Biochemist: Small ribosomal subunit protein bS6, from Rhodobacterales, offers a site where nonpolar and aromatic side chains lie among charged ones, across strands and loops. How does a binder cover the greasy parts without leaving buried charges unpaired? We start from a helical minibinder of 70 residues.

The target sequence: MPLYEHVFIARQDLSNAQAEGLVEHFGTVLSDNGGKVVESEYWGVKTMAYKINKNRKGHYAFLKTDAPATAVQEMERLMRLHDDVMRVLTIKVDEHAEGPSVQMQKRDERDNRRDRRN

The starting binder: GEEEEAEELAKKFMRIFLKAVKKFRKNPELMFKLIQYWAAAMDLKDNIEVKPLEEITKKLEEFYEKYKNQ

In silico complex, binder last:
């Protein structure tokens, strides 16, 4: 079954919990359409690589998926329609990449009490 | 006009970006930087910020050249 990797970026105005809820939501869309989310990572609020006057930031999320193209297309369609999702990137891959770091995956553990990385 | 310039710069950006993705896809640290470049470039293109889009395109190219041999 084809393998894909996805990034979406959600509006800065969301809380971390709301952004994590979007990851669960789109994962459910994929599974309801016959796909599987192999792994997801919530990377937190990140700034742009290039400085922008408006303090542009967003919630970055990464999904590794194993899904038929039709399931991916439906998830992407819903992502593009979602008011809180600003950017969507999908790449078809031969094998899943390793995550950026274990620390990026630790957002489920405890780092929420400050809104900062401590 | 500036809209056409931004569109052509974005096309150049995406060509370099996709080449970098193919080269770096198994390196999560480099891929994260690529994704940040991509997000910023798309925002600059949507806002028709030609000069910053040209600058970030050059930075992406330098990033690719710096790391393609590592």
């Amino acid at each position: 079954m084809p393998l894909y990797e996805h990034v979406f970026i959600a509006r800065q105005d969301l809380s971390n919990a709301q952004a994590e809820g979007l990851v669960e939501h789109f994962g459910t869309v994929l599974s309801d359409n016959g796909g599987k989310v192999v792994e997801s990572e919530y990377w937190g609020v990140k700034t742009m690589a290039y400085k922008i006057n408006k303090n542009r930031k967003g919630h970055y999320a990464f999904l590794k998926t194993d899904a038929p193209a039709t399931a991916v297309q439906e998830m992407e369609r819903l992502m593009r329609l979602h008011d809180d999702v600003m950017r969507v990137l999908t790449i078809k891959v031969d094998e899943h990449a390793e995550g950026p770091s274990v620390q990026m995956q630790k957002r489920d553990e405890r780092d929420n009490r400050r809104d900062r990385r401590n | 006009g500036e809209e056409e310039e931004a569109e052509e710069l974005a096309k150049k950006f995406m060509r370099i970006f996709l080449k970098a993705v193919k080269k770096f896809r198994k390196n999560p640290e480099l891929m994260f930087k690529l994704i940040q470049y991509w997000a910023a470039a798309m925002d600059l293109k949507d806002n028709i910020e030609v000069k910053p889009l040209e600058e970030i395109t050059k930075k992406l190219e330098e990033f690719y050249e710096k790391y393609k041999n590592q």

Structural biologist: Every effect I describe rests on a computed assessment of a predicted interface, so neither structures nor outcomes are measured.

Biochemist: The first trial is p.Lys59Val, in the binder's third helix. What happens?

Structural biologist: Lys59 only grazes the target's Tyr50. With valine, predicted binding is stronger, and this becomes the working design. Val59 rests against Tyr50, and binder Ala40 gains a backbone hydrogen bond to target Met48. A compact nonpolar group probably suits the ring better than a flexible, charged one.

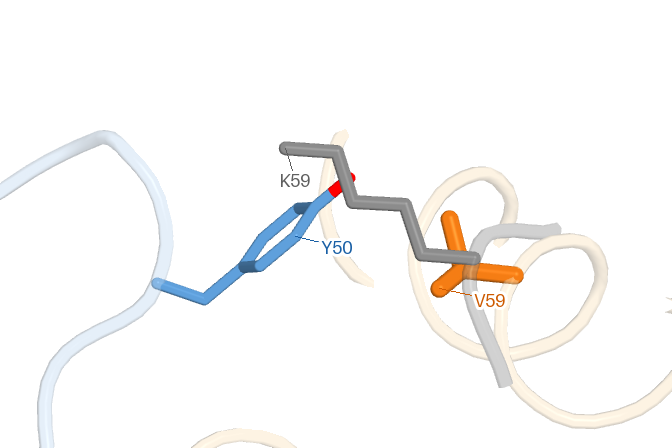
Binder p.Lys59Val beside target Tyr50, with the old side chain gray, the new one orange and the target blue. Dashes in these pictures mark polar contacts in a single prediction; the text follows the consensus of the predictions, so the two can differ.

Biochemist: What about p.Arg25His+p.Val59Ile?

Structural biologist: Arg25, in the first helix, forms a salt bridge with target Glu5, touches Val93 and hydrogen-bonds to the Glu95 backbone; Val59 meets target Tyr50. The pair is predicted to be tolerated, without gain, so the working design stays. His25 hydrogen-bonds to Glu5 and keeps Val93, while Ile59 keeps Tyr50, which may preserve enough of the original chemistry.

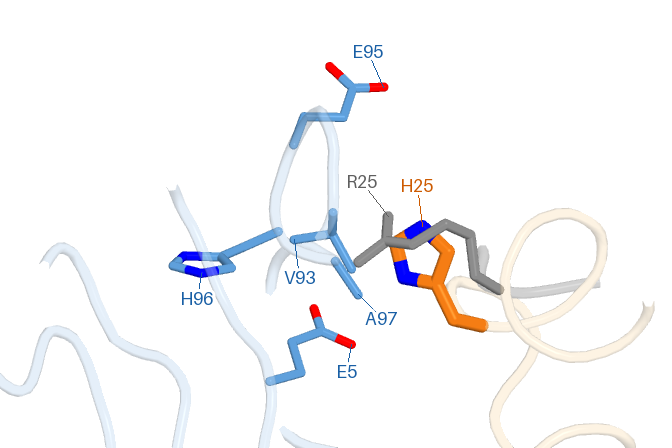
Binder p.Arg25His near target Glu5, Val93 and Glu95.

Biochemist: And p.Asp43Glu+p.Ile56Leu?

Structural biologist: Asp43, in the second helix, pairs with target Arg56 and Arg87, and Ile56, in the third, lies against target Tyr50. Predicted binding is much stronger, and both substitutions are carried forward. Glu43 keeps both salt bridges and reaches target Met48, while Leu56 stays on Tyr50. Binder Ala39, Leu44 and Glu49 gain contacts with target Tyr60, Tyr50 and Ile52, respectively, although Ala40 loses its backbone hydrogen bond. The longer acid may let the helix settle better, but neither substitution can be credited alone.

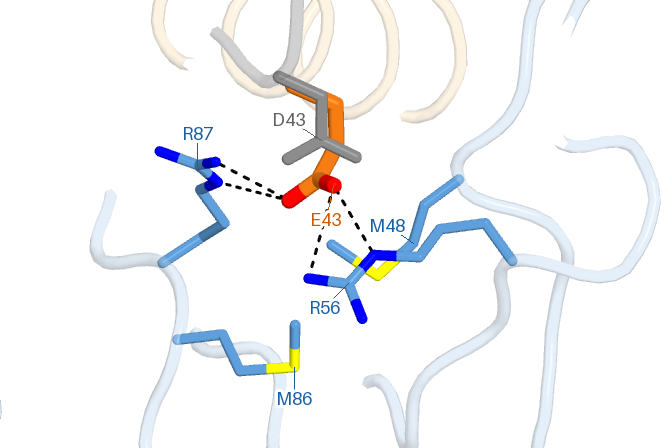
Binder p.Asp43Glu among target Met48, Arg56 and Arg87.

Biochemist: How does p.Ile35Met fare, in the second helix?

Structural biologist: Ile35 sits on the target's strand residues Val7, Trp43 and Tyr60. The substitution is predicted to be severely damaging. Methionine keeps Val7 and Trp43 but loses Tyr60, and the packing recently gained by binder Glu43, Leu44 and Glu49 disappears. This patch may need a branched shape as well as a nonpolar surface.

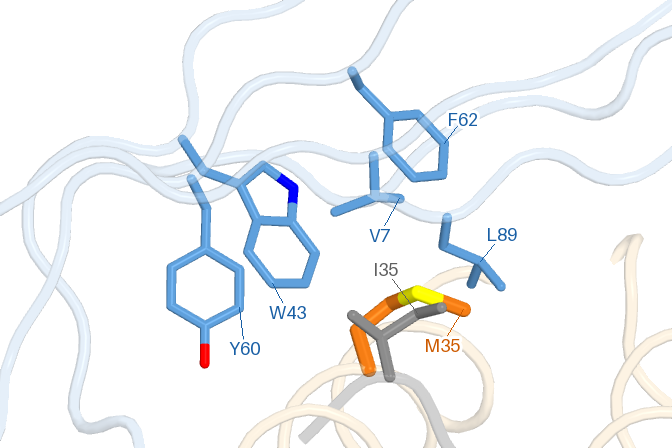
Binder p.Ile35Met facing target Val7, Trp43 and Tyr60.

Biochemist: Farther along that helix, what does p.Asp46Met do?

Structural biologist: Asp46 makes a salt bridge with target Arg87. Predicted binding becomes far weaker. Methionine hardly reaches the arginine, and binder Ala39, Met42 and Glu43 lose packing too. Removing the charge probably loosens this end of the helix.

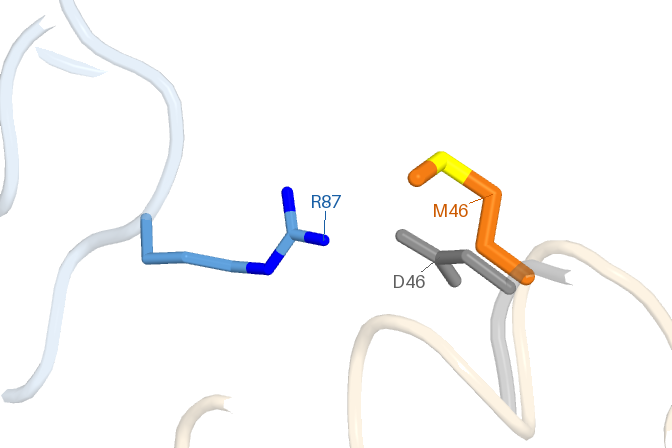
Binder p.Asp46Met beside target Arg87.

Biochemist: What of p.Met31His, early in the same helix?

Structural biologist: Met31 has no consistent contact with the target. Histidine is predicted to be advantageous and joins the working design. Its ring lies against target Trp43 and Phe62, while binder Lys22, Arg25 and Lys26 gain packing with target Ile91, Glu5 and Ala97, respectively. A flat, rigid side chain plausibly fits those aromatics better than a mobile one.

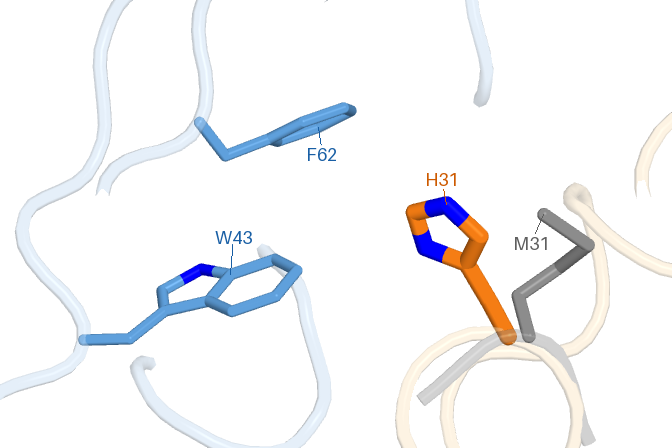
Binder p.Met31His next to target Trp43 and Phe62.

Biochemist: Back at position 35, how about p.Ile35Val?

Structural biologist: Isoleucine still touches target Val7, Trp43 and Tyr60. Predicted binding is essentially unchanged, and Ile35 stays. Valine retains all those partners. Taken with the methionine result, this suggests that branching next to the backbone matters more than the extra carbon.

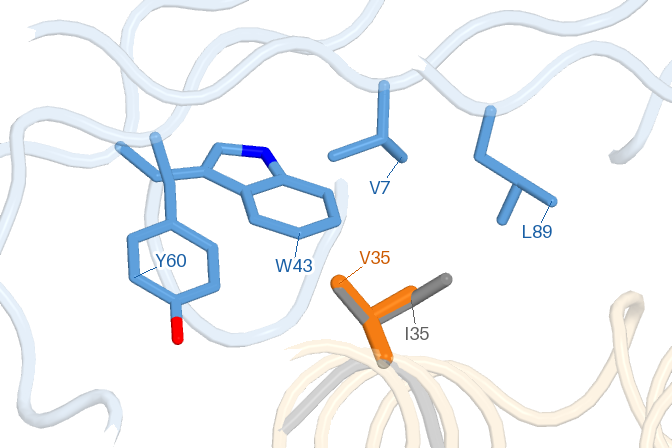
Binder p.Ile35Val with target Val7, Trp43 and Tyr60.

Biochemist: And p.Pro28Gln, at the start of the second helix?

Structural biologist: Pro28 leans on target Ser101 and Val102. Glutamine is predicted to be neutral and is not kept. It retains those contacts and adds hydrogen bonds to the target backbone at Glu98, Pro100 and Val102. Such bonds may only repay the cost of taking polar groups out of water.

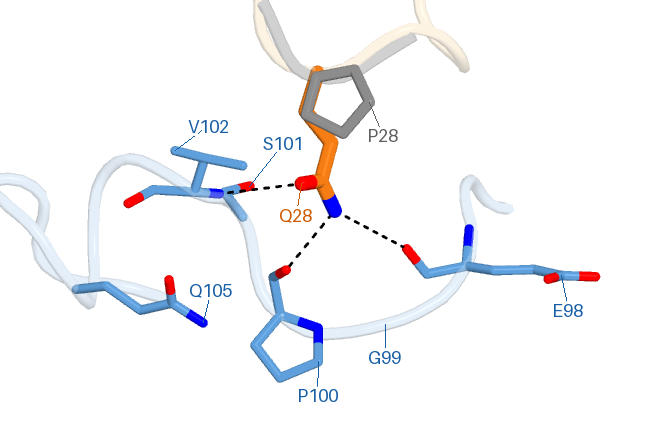
Binder p.Pro28Gln along target Glu98, Pro100, Ser101 and Val102.

Biochemist: What follows from p.Ala40Val, midway along that helix?

Structural biologist: Ala40 meets the target loop at Ala49 and Tyr50. Valine makes predicted binding much weaker. It adds target Met48, but binder Ile35, Ala39 and Leu44 lose target Trp43, Tyr60 and Tyr50, respectively. The added bulk seems to prop the helix away from its other partners.

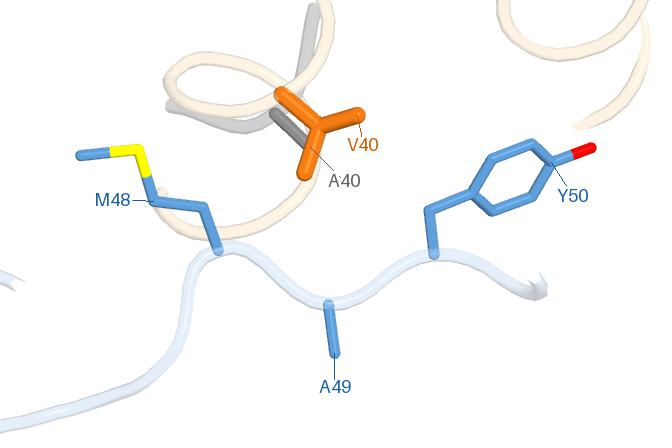
Binder p.Ala40Val by target Met48, Ala49 and Tyr50.

Biochemist: How does p.Arg25Lys compare with the working design?

Structural biologist: Arg25 links target Glu5, Val93 and the Glu95 backbone. The exchange is predicted to be highly damaging. Lysine leaves Glu5 and Val93, instead forming a salt bridge with Glu95 and touching Ala97, and binder Lys22, Lys26 and His31 lose contacts. Positive charge alone appears insufficient; the tolerated histidine variant kept both Glu5 and Val93.

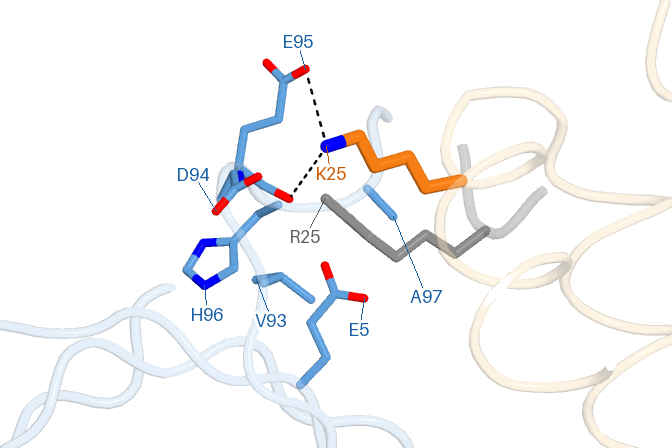
Binder p.Arg25Lys near target Glu5, Val93, Glu95 and Ala97.

Biochemist: In the third helix, what about p.Glu55Trp?

Structural biologist: Glu55 lies against target Tyr50 and pairs with Lys51. Here predicted binding is weaker. Tryptophan merely brushes both, and binder Ala40 and Leu44 lose contacts with that loop. The large ring apparently offers nothing to replace the salt bridge.

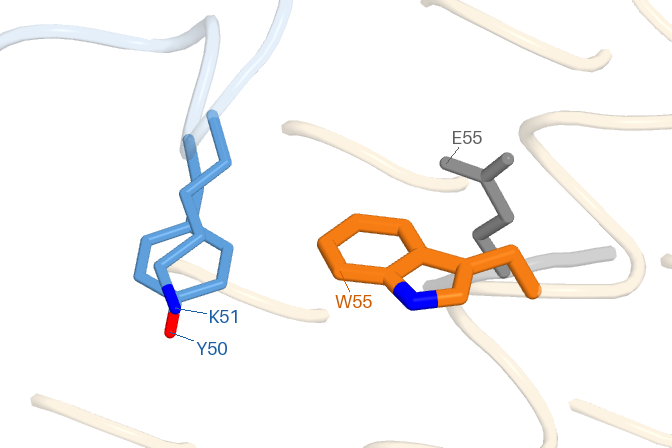
Binder p.Glu55Trp beside target Tyr50 and Lys51.

Biochemist: And p.Trp38Thr, in the second helix?

Structural biologist: Trp38 spreads over target Ile9, Arg87, Val88 and Leu89. Predicted binding is far weaker with threonine. The variant cannot be placed reliably, so its contacts are uncertain. Presumably such a small side chain cannot cover the strand surface that the indole does.

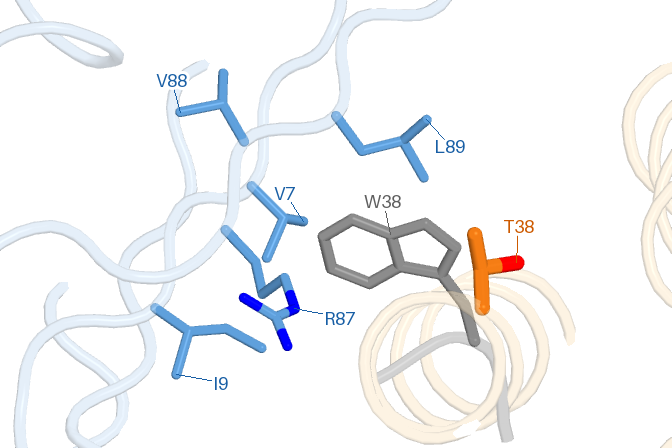
Binder p.Trp38Thr with target Ile9, Arg87, Val88 and Leu89.

Biochemist: What does p.Ala40Lys+p.Met42Glu do in that helix?

Structural biologist: Ala40 touches target Ala49 and Tyr50, while Met42 contacts target Arg87 through packing and a backbone hydrogen bond. Together the substitutions are predicted to be very damaging. Lys40 shifts to target Met48 and the Lys54 backbone. Glu42 touches Arg87 without the hydrogen bond, and binder Glu43 loses both salt bridges. Crowding at position 40 or repulsion between neighboring acids could be responsible; the trial does not separate them.

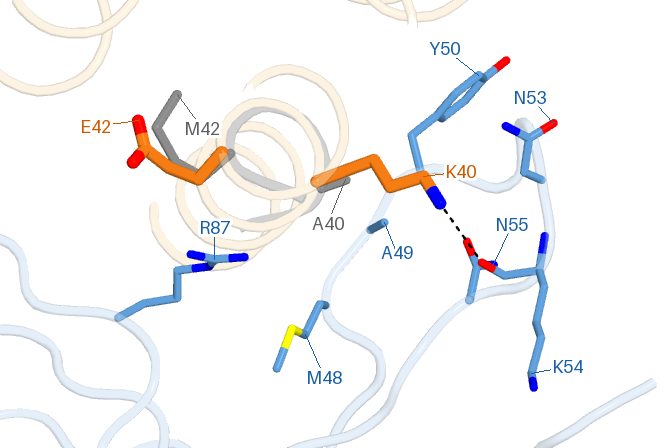
Binder p.Ala40Lys+p.Met42Glu among target Met48, Ala49, Tyr50, Lys54 and Arg87.

Biochemist: How about p.Pro28Asn+p.Leu44Ile, toward opposite ends of that helix?

Structural biologist: Pro28 rests on target Ser101 and Val102, and Leu44 on target Tyr50 and Ile52. The result is weaker predicted binding. Asn28 touches target Pro100 instead, and Ile44 has no lasting contact. Leucine's shape may reach the loop better, though either substitution could contribute.

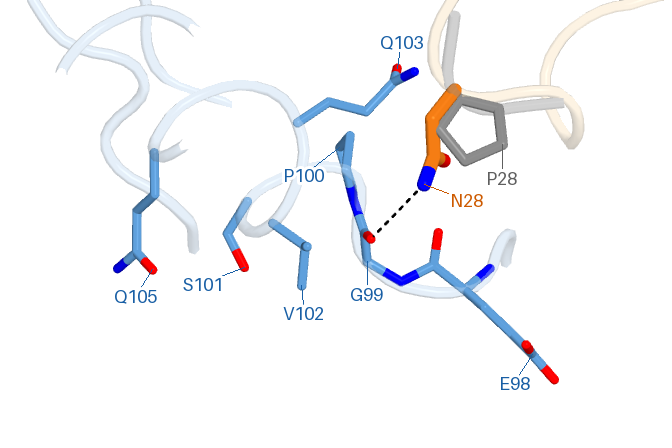
Binder p.Pro28Asn near target Pro100, Ser101 and Val102.

Biochemist: What happens with p.Arg25Trp+p.Leu44Met?

Structural biologist: Arg25 holds target Glu5, Val93 and Glu95, and Leu44 meets target Tyr50 and Ile52. This combination is predicted to be severely damaging. Trp25 hydrogen-bonds to Glu5 but trades Val93 and Glu95 for Ile91, while Met44 only skims target Tyr50 and Arg56. Binder Lys22, Lys26 and His31 also lose contacts. Both positions seem to fit less well, so blame cannot be assigned to one.

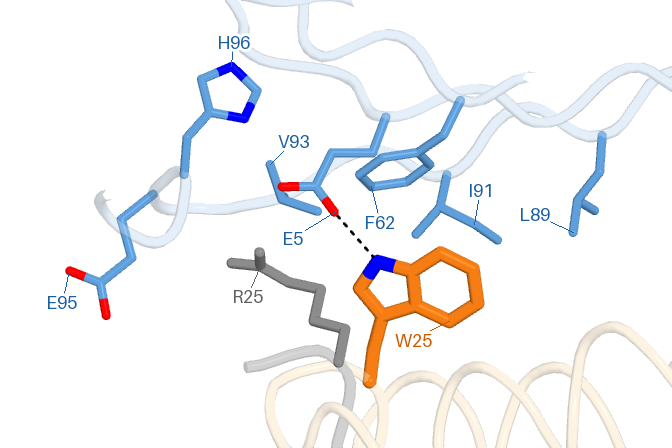
Binder p.Arg25Trp with target Glu5, Ile91, Val93 and Glu95.

Biochemist: And p.Asp46Glu?

Structural biologist: Asp46 is paired with target Arg87. Predicted binding stays about the same, so aspartate remains. Glutamate keeps the salt bridge, though binder Ala40 loses target Ala49. Set beside methionine, this suggests that charge matters more than length here.

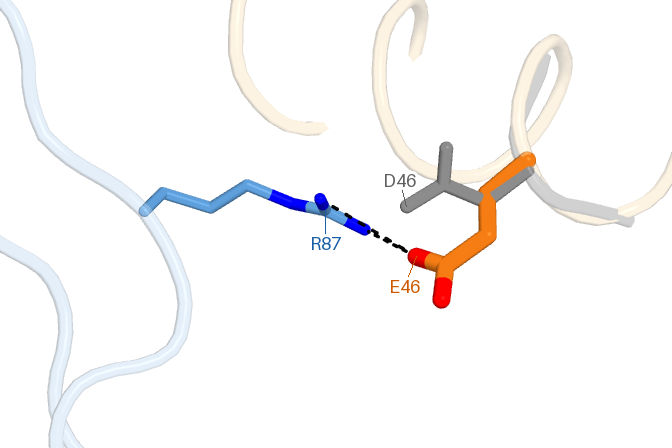
Binder p.Asp46Glu next to target Arg87.

Biochemist: What about p.Arg25Phe+p.Glu29Lys?

Structural biologist: Arg25 again engages target Glu5, Val93 and Glu95, whereas Glu29, in the second helix, scarcely meets target Val102. The pair is predicted to be damaging. Phe25 lies on target Glu95 and Ala97, Lys29 finds no stable partner, and binder Lys26 and His31 lose contacts. Losing arginine's polar bonds is a plausible cause, but the charge reversal may contribute.

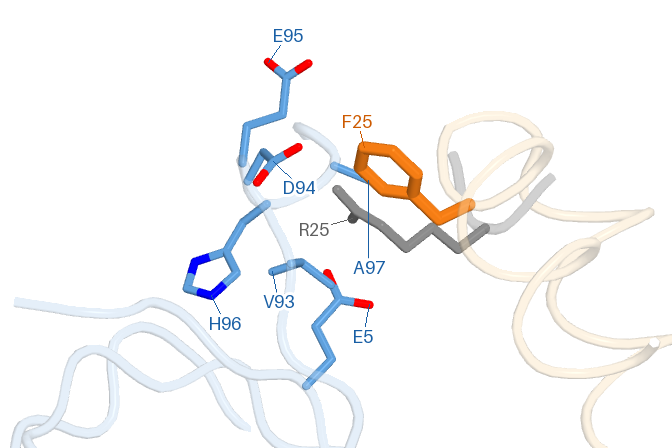
Binder p.Arg25Phe near target Glu5, Val93, Glu95 and Ala97.

Biochemist: Which design comes out best overall?

Structural biologist: The one carrying p.Met31His+p.Asp43Glu+p.Ile56Leu+p.Lys59Val. Its predicted binding is much stronger than the starting binder's, and its interface is modelled with confidence, although Val59 no longer makes a steady contact with target Tyr50.

Its sequence: GEEEEAEELAKKFMRIFLKAVKKFRKNPELHFKLIQYWAAAMELKDNIEVKPLEELTKVLEEFYEKYKNQ

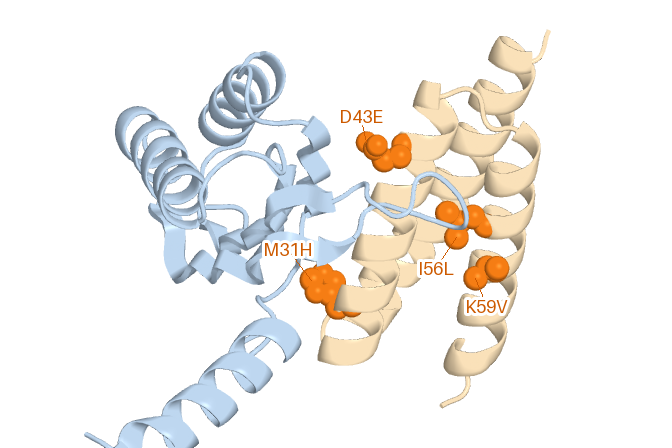
The whole final complex, with the target pale blue, the binder pale orange and side chains that differ from the start as orange spheres.

Biochemist: So what does this target want from a binder?

Structural biologist: The predictions favor a second helix that covers the target's strands, with a large aromatic at binder position 38, isoleucine or valine at 35, and histidine at 31 against target Trp43 and Phe62. Around target Tyr50, they favor a small alanine at binder position 40 and nonpolar side chains such as Leu44 and Leu56, with valine or isoleucine at 59.

They also favor well-placed charges: binder Glu43 paired with target Arg56 and Arg87, either acid at 46 for Arg87, and Glu55 for target Lys51. Binder position 25 does best when it reaches both target Glu5 and Val93, as arginine and histidine do. The predictions argue against enlarging position 40, shrinking 38, putting methionine at 35 or lysine at 25, and trading salt bridges for nonpolar bulk.